The target is a BolA family transcriptional regulator from Pseudomonadota.

Target sequence: MKAVDIEARISAGLEGAQVSVETDDEHHYFVTVIWTGFEGMAPLARQRAVYATLGDAFATGAVHALALKTWTPDQAK

Starting antibody Fv, numbered sequentially along each chain: VH: QVQLVESGGGVVQPGRSLRLSCAASGFTFSKKKMHWVRQAPGKGLEWVALIYSDGSEQYYADSVKGRFTISRDNSKNTVYLQVNTLRAEDTALYYCARKVLSLEEPPINVLDYWGQGTLVTVSS VL: QSVLTQPPSVSAAPGQMVTISCSGSSSLIYAFDASWYQHLPGTAPKLLIYDTNKRPSGIPDRFSGSKSGTSVTLGITGLQTGDEADYYCGTRGFSARDEVFGGGTKLTVL

Structure prediction before any mutation:
Amino acid sequence: MKAVDIEARISAGLEGAQVSVETDDEHHYFVTVIWTGFEGMAPLARQRAVYATLGDAFATGAVHALALKTWTPDQAK
Amino acid sequence: QVQLVESGGGVVQPGRSLRLSCAASGFTFSKKKMHWVRQAPGKGLEWVALIYSDGSEQYYADSVKGRFTISRDNSKNTVYLQVNTLRAEDTALYYCARKVLSLEEPPINVLDYWGQGTLVTVSS
Amino acid sequence: QSVLTQPPSVSAAPGQMVTISCSGSSSLIYAFDASWYQHLPGTAPKLLIYDTNKRPSGIPDRFSGSKSGTSVTLGITGLQTGDEADYYCGTRGFSARDEVFGGGTKLTVL
Repeated sequence: MKAVDIEARISAGLEGAQVSVETDDEHHYFVTVIWTGFEGMAPLARQRAVYATLGDAFATGAVHALALKTWTPDQAK
Repeated sequence: QVQLVESGGGVVQPGRSLRLSCAASGFTFSKKKMHWVRQAPGKGLEWVALIYSDGSEQYYADSVKGRFTISRDNSKNTVYLQVNTLRAEDTALYYCARKVLSLEEPPINVLDYWGQGTLVTVSS
Repeated sequence: QSVLTQPPSVSAAPGQMVTISCSGSSSLIYAFDASWYQHLPGTAPKLLIYDTNKRPSGIPDRFSGSKSGTSVTLGITGLQTGDEADYYCGTRGFSARDEVFGGGTKLTVL
């Protein structure tokens, strides 16, 4: 998948999030998400919330792996 | 051995143009994003432009937008920077650099290899 | 204007230790982890540190990196005259459409 398509899926699922996606091979992605909705979430819960926005992309092989960073706006400030 | 060799620099008058080249070897060039970074005399490093591995997307620093064009020819393992409407502040040593993205442990996301640079001098 | 701030210069004697700081917003430093580059005049810039504290193959362990808050630090122990160079911190921009460098620090070995 294109980086912009991954960005679009995450943005659609996590309303108001700031999303950054970078890839060389369109299968492995560096992803950063800054979102108020992460407040009160542990790191694993944040990861699950991001992965949920990608739906079947892992199952179809369109996405192989993410290096994922998740912040609240206060953590990113 | 990864090698990046820049060329095409020179002394030119303001308003003129140059085409810079960066010849790459020792890696799969068609799978790597390439960047241009410059250093003006007595100044630090300033990012200039990047191009995606397939050439599909290009991005520029605000200081060069509309005047510079990055391109690549994957059949020749070469990235180019067309530098138009040159100004005195464009005088710099121009480097090309390879971007590496890897999710292996530890993850890597950096400009890992740079060339020696090619000098552009804008002088009246 | 650099969004990553470094001291313009540092100095120390051979054999001593020096640190070079780099500070910026949390979204740049915390989100994308810093890299450090050594630039000897007349040579290509050389990657010293990536992902805040990792060394590429061939970089000796007297070069180290650390992070605290919105600041990262390059540490150099056992200073040698050959370490006299400019040092830059760097990270990618949030949009993933640029790279950002600090203003650079000139290290003098006295």

All structures and binding effects here are computed, not measured, so they may be mistaken.

The first step mutates VH lysine 99 to asparagine, which is predicted to reduce affinity sharply compared with the starting design, our initial template. VH Lys99, in CDR-H3, forms a salt bridge with the target's Glu22, and the mutant has no reliable pose. Asparagine is shorter and uncharged, so it probably cannot replace that link to the carboxylate.

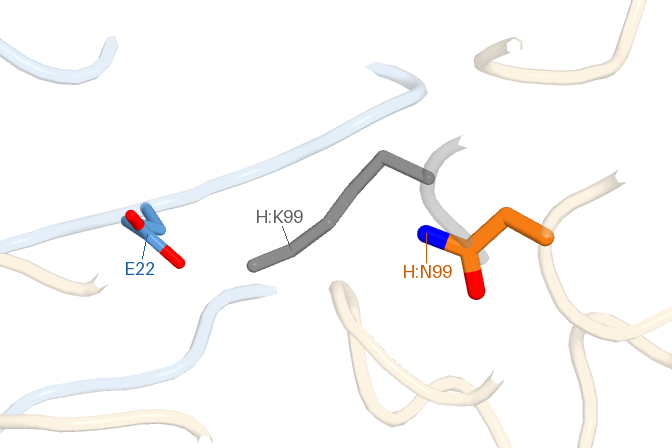
VH lysine 99 to asparagine beside target Glu22, with the old side chain gray, the new one orange and target residues blue. Throughout, dashed lines are the polar contacts of just the one model drawn; a bond that most other predictions lack is treated as absent in the text.

Next come VH leucine 101 to histidine and VL phenylalanine 94 to tyrosine, which together are much worse than the template in predicted binding. VH Leu101 lies against target Glu22, Thr23, Asp24 and Phe30, while VL Phe94, in CDR-L3, covers Gln18, Val19, Ser20 and Ile34. Both mutations add polarity where a nonpolar side chain was packing, but no convincing complex emerges, and either could be responsible.

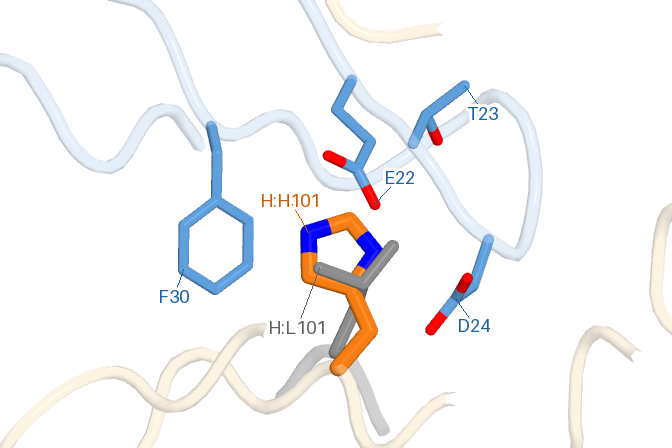
VH leucine 101 to histidine, with target Glu22, Thr23, Asp24 and Phe30.

Step three pairs VH lysine 32 to aspartate with VL arginine 92 to leucine. Predicted affinity falls steeply, and the pose becomes uncertain. VH Lys32 has no consistent target contact, whereas VL Arg92 hydrogen bonds to target Ser20 and forms a salt bridge with Glu22. Leucine can do neither, and the pair also makes the binder more negative toward an acidic surface. Both effects may contribute.

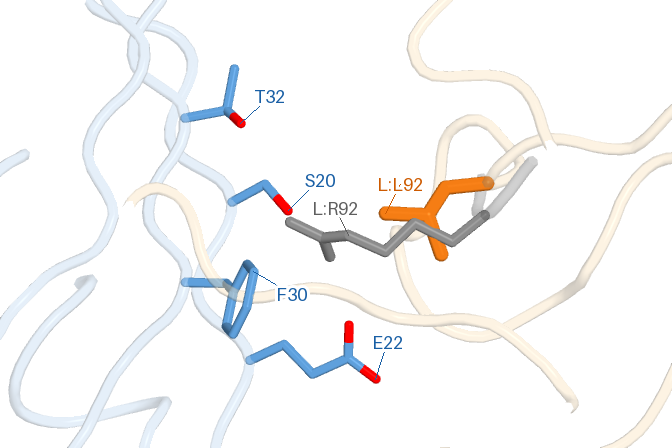
VL arginine 92 to leucine, overlaid on the template's pose, with target Ser20, Glu22, Phe30 and Thr32.

Mutating VH leucine 103 to tyrosine is predicted to enhance affinity over the template. This CDR-H3 leucine rests on target His28, Phe30 and the stretch from Ala65 to Ala67. Tyrosine gives up that stretch, packs against Asp24, His28, Tyr29 and Phe30, and hydrogen bonds to both the side chain and backbone of Asp24. A ring with a polar tip seems well suited to a spot where aromatic residues meet an acidic loop. This becomes the template.

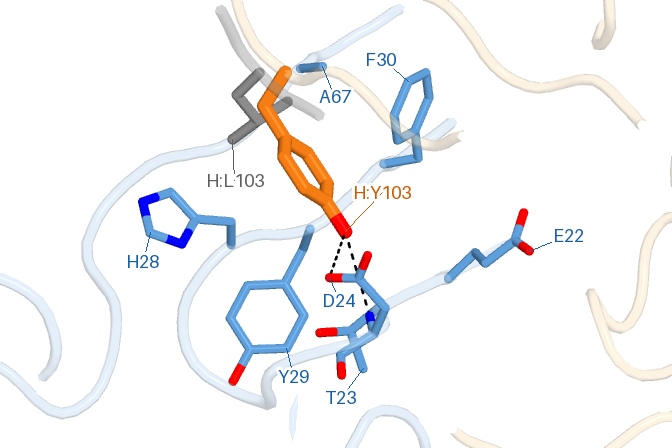
VH leucine 103 to tyrosine, with target residues including Asp24, His28, Tyr29 and Phe30.

Step five combines VH serine 53 to tyrosine, VH lysine 99 to tyrosine, VL alanine 31 to isoleucine and VL phenylalanine 32 to alanine, and beats the template in predicted binding. VH Tyr53, in CDR-H2, packs on target Asp24 where serine bonded to its backbone. VH Tyr99 trades the Glu22 salt bridge for a hydrogen bond and packing, so a positive charge is evidently dispensable here.

In CDR-L1, VL Ala31 only grazed the target, and VL Phe32 lay on Ser20 and Thr32. Now VL Ile31 and Ala32 both make backbone-to-backbone hydrogen bonds with target Ala76, the alanine also touches Trp71, and neighbouring VL Tyr30 bonds to Gln18. Removing the bulky ring may let the loop settle against the target's C-terminal end, though no single mutation can be credited. All four carry forward.

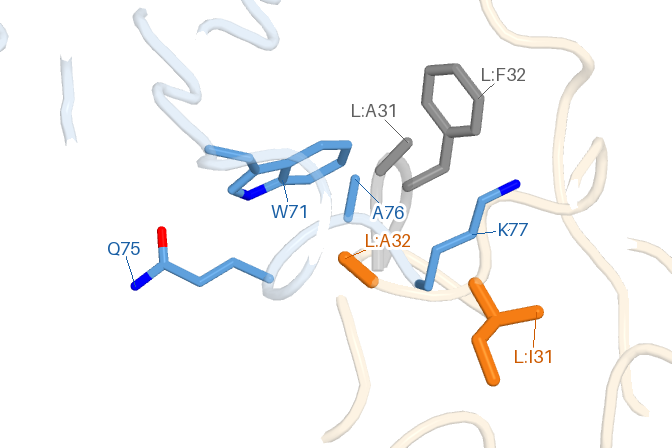
VL alanine 31 to isoleucine and phenylalanine 32 to alanine, with the old binder overlaid on the new pose, beside target Trp71, Gln75, Ala76 and Lys77.

The next step is VH isoleucine 108 to arginine with VL aspartate 33 to asparagine. Expected affinity drops a long way. VH Ile108 merely brushes target Phe30, and arginine finds no stable partner. VL Asp33 packs against target Lys69 and Trp71 and forms a salt bridge with the lysine, all of which asparagine loses. VH Tyr103 also loses contacts with Asp24. The missing negative charge is a plausible cause, but the arginine may share the blame.

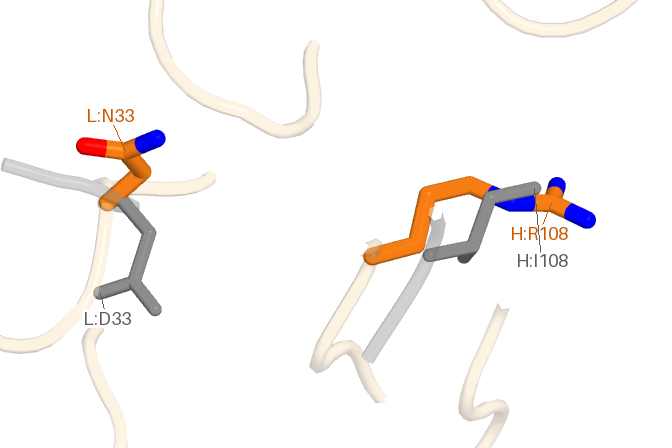
VL aspartate 33 to asparagine and VH isoleucine 108 to arginine, with the old binder overlaid on the new pose and no target residue near enough to draw.

Changing VH leucine 101 to isoleucine, VL serine 26 to arginine, VL aspartate 33 to isoleucine and VL serine 95 to valine is predicted to weaken binding greatly. The two serines only skim target Lys77 and Ser20, respectively. Branching closer to the backbone could disturb the fit of VH residue 101 against Glu22, Thr23 and Phe30, and the salt bridge to Lys69 is again impossible. With no dependable pose, these remain guesses.

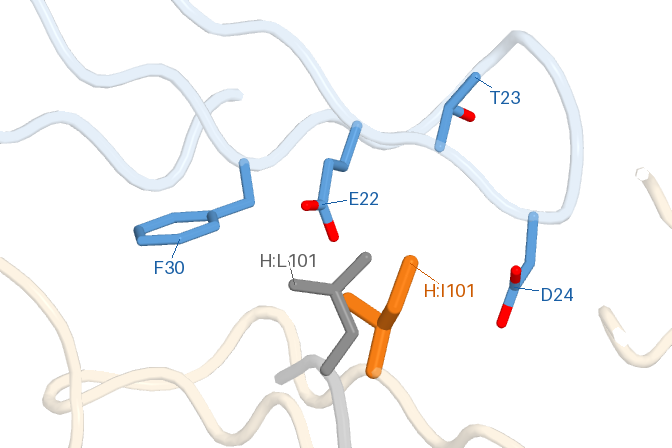
VH leucine 101 to isoleucine, with target Glu22, Thr23, Asp24 and Phe30.

Step eight takes VH serine 102 to asparagine, VL leucine 28 to threonine, VL tyrosine 30 to asparagine and VL isoleucine 31 to leucine, and the prediction is worse than for the template. VH position 102 and VL position 28 have little contact either way, and VL Leu31 keeps the backbone bond to target Ala76. The clearest difference is at VL position 30, where tyrosine bonds to Gln18 and packs on Ile34, Ala76 and Lys77, while asparagine touches only Trp71 and Ala76. VL Ala32 also loses its backbone bond, suggesting that the loop is less well seated.

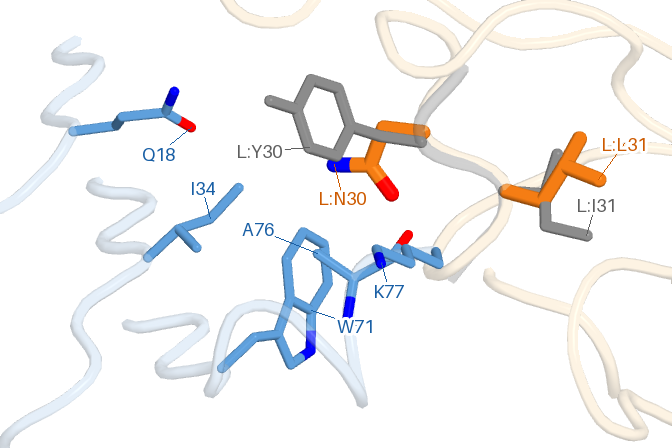
VL tyrosine 30 to asparagine and isoleucine 31 to leucine, with target Gln18, Ile34, Trp71, Ala76 and Lys77.

Now VH tyrosine 103 to leucine is joined by VL isoleucine 31 to glutamate. Predicted affinity worsens severely, with no credible pose. The reversion removes the side chain that hydrogen bonds to target Asp24. The starting design does dock with leucine there, however, so the glutamate may add to the damage by placing a charge where CDR-L1 meets the Ala76 backbone.

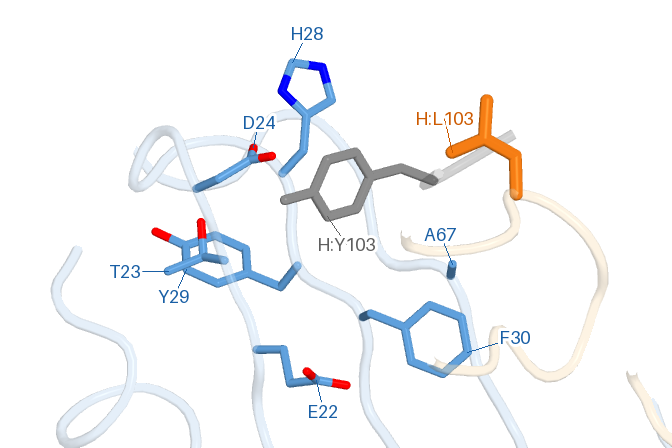
VH tyrosine 103 to leucine, overlaid on the template's pose, with target residues including Asp24, His28, Tyr29 and Phe30.

On its own, VL glutamate 99 to tryptophan is predicted to reduce affinity substantially. Neither side chain at this CDR-L3 position makes a lasting target contact. Elsewhere, VH Tyr103 loses its packing on target Asp24, while VH Pro107 reaches Lys69 and VL Arg92 gains a salt bridge with Glu22. These shifts do not explain so large a loss, though the big indole might disturb the surrounding loops.

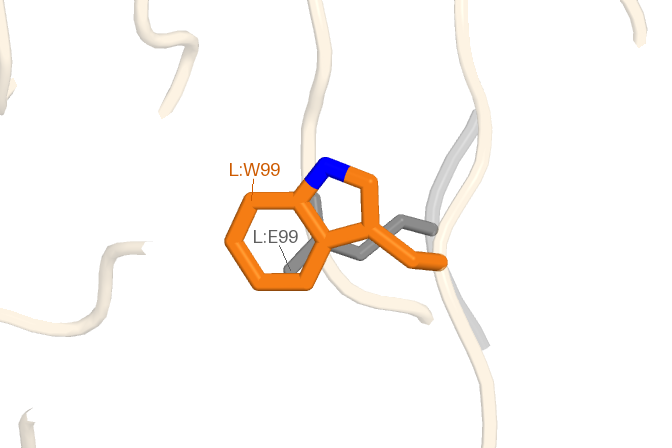
VL glutamate 99 to tryptophan, with no target residue near enough to draw.

Step eleven, VL phenylalanine 94 to leucine, comes out about level with the template in predicted binding. Leucine loses contact with target Val19 but still covers Gln18, Ser20, Thr32 and Ile34 and keeps the backbone hydrogen bond to Ser20. This patch of sheet apparently accepts nonpolar bulk without needing an aromatic ring. The template keeps phenylalanine.

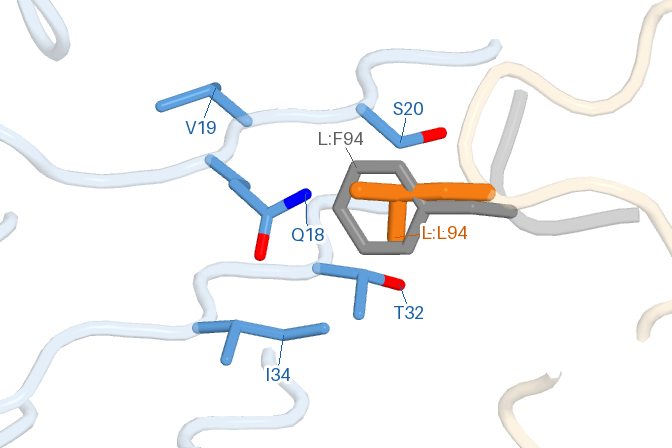
VL phenylalanine 94 to leucine, with target Gln18, Val19, Ser20, Thr32 and Ile34.

Then comes VH asparagine 109 to histidine with VL phenylalanine 94 to tyrosine. Computed affinity is far lower. VH His109 stays on target Phe30 but lacks the asparagine's hydrogen bond to Lys69. VL Tyr94 retains the Ser20 backbone bond yet packs only on Gln18, and VL Tyr30 shifts, losing its own bond to Gln18. The added hydroxyl may fit poorly, but VL Tyr94 is never tested alone.

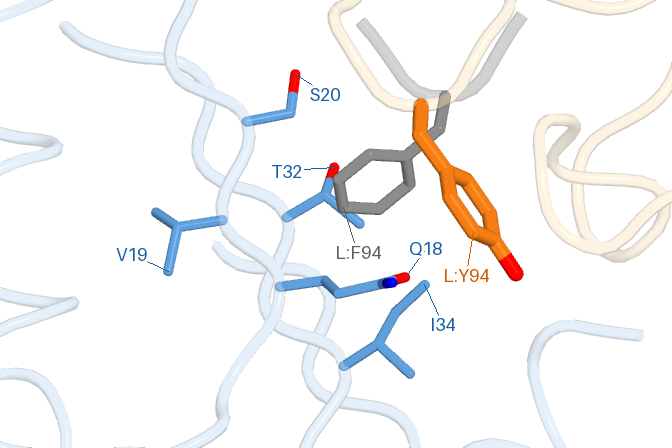
VL phenylalanine 94 to tyrosine, with target Gln18, Val19, Ser20, Thr32 and Ile34.

Combining VH tyrosine 99 to lysine, VH tyrosine 103 to glycine, VL alanine 32 to phenylalanine and VL phenylalanine 94 to leucine is predicted to cut affinity heavily, leaving no trustworthy pose. The leucine is tolerated alone, and VH Lys99 and VL Phe32 both occur in the starting design. Glycine, which removes the ring lying between target Asp24 and Phe30, is a natural suspect, although the restored phenylalanine could also crowd Trp71 and Ala76.

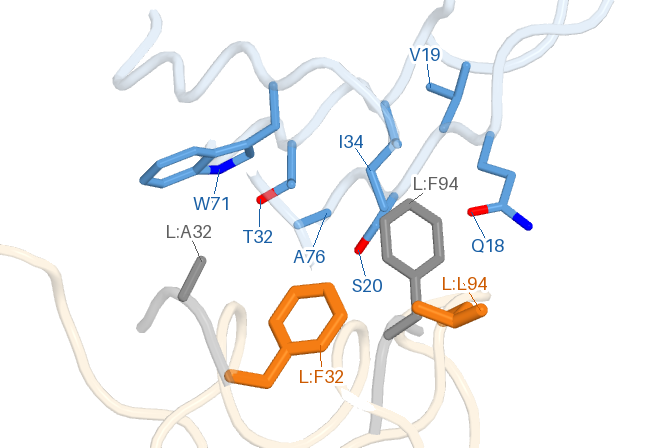
VL phenylalanine 94 to leucine and alanine 32 to phenylalanine, with target residues including Ser20, Ile34, Trp71 and Ala76.

Step fourteen, VH glutamate 104 to glycine with VL arginine 97 to lysine, is better than the template in predicted binding. Neither position holds a steady target contact before or after, so contacts do not account for the gain. Glycine might ease the CDR-H3 turn beside VH Tyr103, or removing an acid might lessen repulsion from the target's acidic loop. Both mutations enter the template.

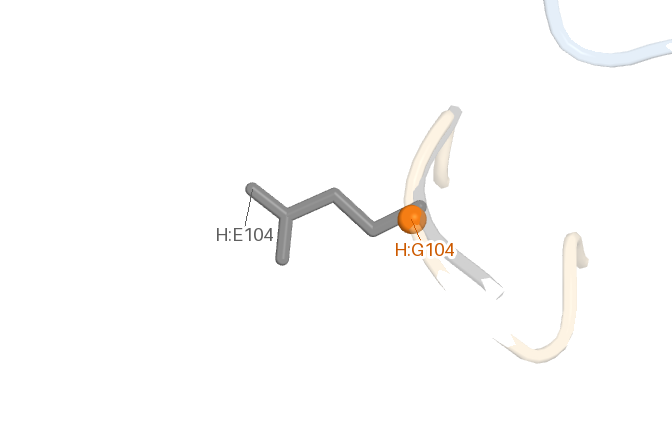
VH glutamate 104 to glycine, with no target residue near enough to draw.

The next mutation is VH tyrosine 99 to phenylalanine. Predicted affinity drops drastically, and the binder cannot be placed with confidence. Only the hydroxyl is removed, which points to the hydrogen bond with target Glu22. Taken with the lysine and asparagine results, this suggests that the position needs a hydrogen bond donor on a side chain long enough to reach.

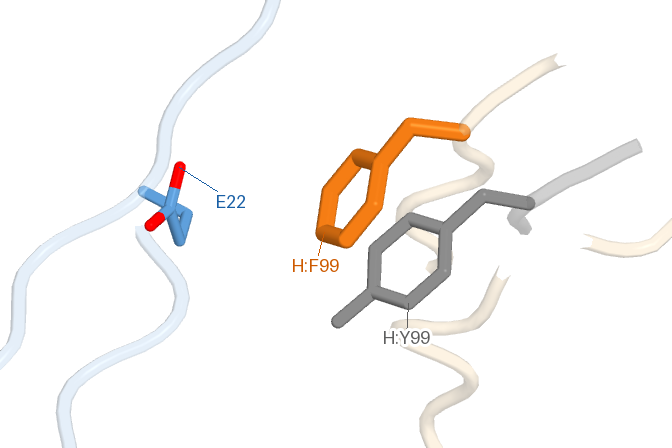
VH tyrosine 99 to phenylalanine beside target Glu22.

The best design is the one from step fourteen, predicted to bind far better than the start. It carries VH Tyr53, Tyr99, Tyr103 and Gly104, with VL Ile31, Ala32 and Lys97.

Final design: VH: QVQLVESGGGVVQPGRSLRLSCAASGFTFSKKKMHWVRQAPGKGLEWVALIYYDGSEQYYADSVKGRFTISRDNSKNTVYLQVNTLRAEDTALYYCARYVLSYGEPPINVLDYWGQGTLVTVSS VL: QSVLTQPPSVSAAPGQMVTISCSGSSSLIYIADASWYQHLPGTAPKLLIYDTNKRPSGIPDRFSGSKSGTSVTLGITGLQTGDEADYYCGTRGFSAKDEVFGGGTKLTVL

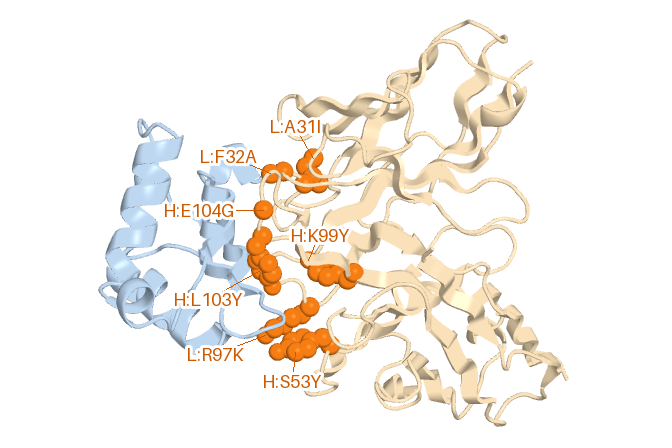
The final complex, with the target pale blue, the binder pale orange and side chains that differ from the start as orange spheres.

For this target, the predictions favor a long donor such as tyrosine at VH 99 for Glu22, backed by the VH Lys33 salt bridge, and tyrosine at VH 103 to span Asp24 and the aromatic patch around Phe30. Those two positions have the most direct evidence, along with VL 94, where phenylalanine or leucine covers the sheet near Ser20 and Ile34.

More tentatively, since the evidence comes from combined mutations, they favor leucine at VH 101 against Phe30, and VL Asp33 and VH Asn109 as partners for Lys69. In CDR-L1 they favor a tyrosine at position 30 reaching Gln18, a nonpolar residue at 31 and a small one at 32, with the backbone paired to Ala76. They argue against shortening VH 99 or removing its donor, and against tryptophan at VL 99, even though that position makes no steady contact. Extra polarity at VH 101 or VL 94 and loss of the charge at VL 33 also look best avoided.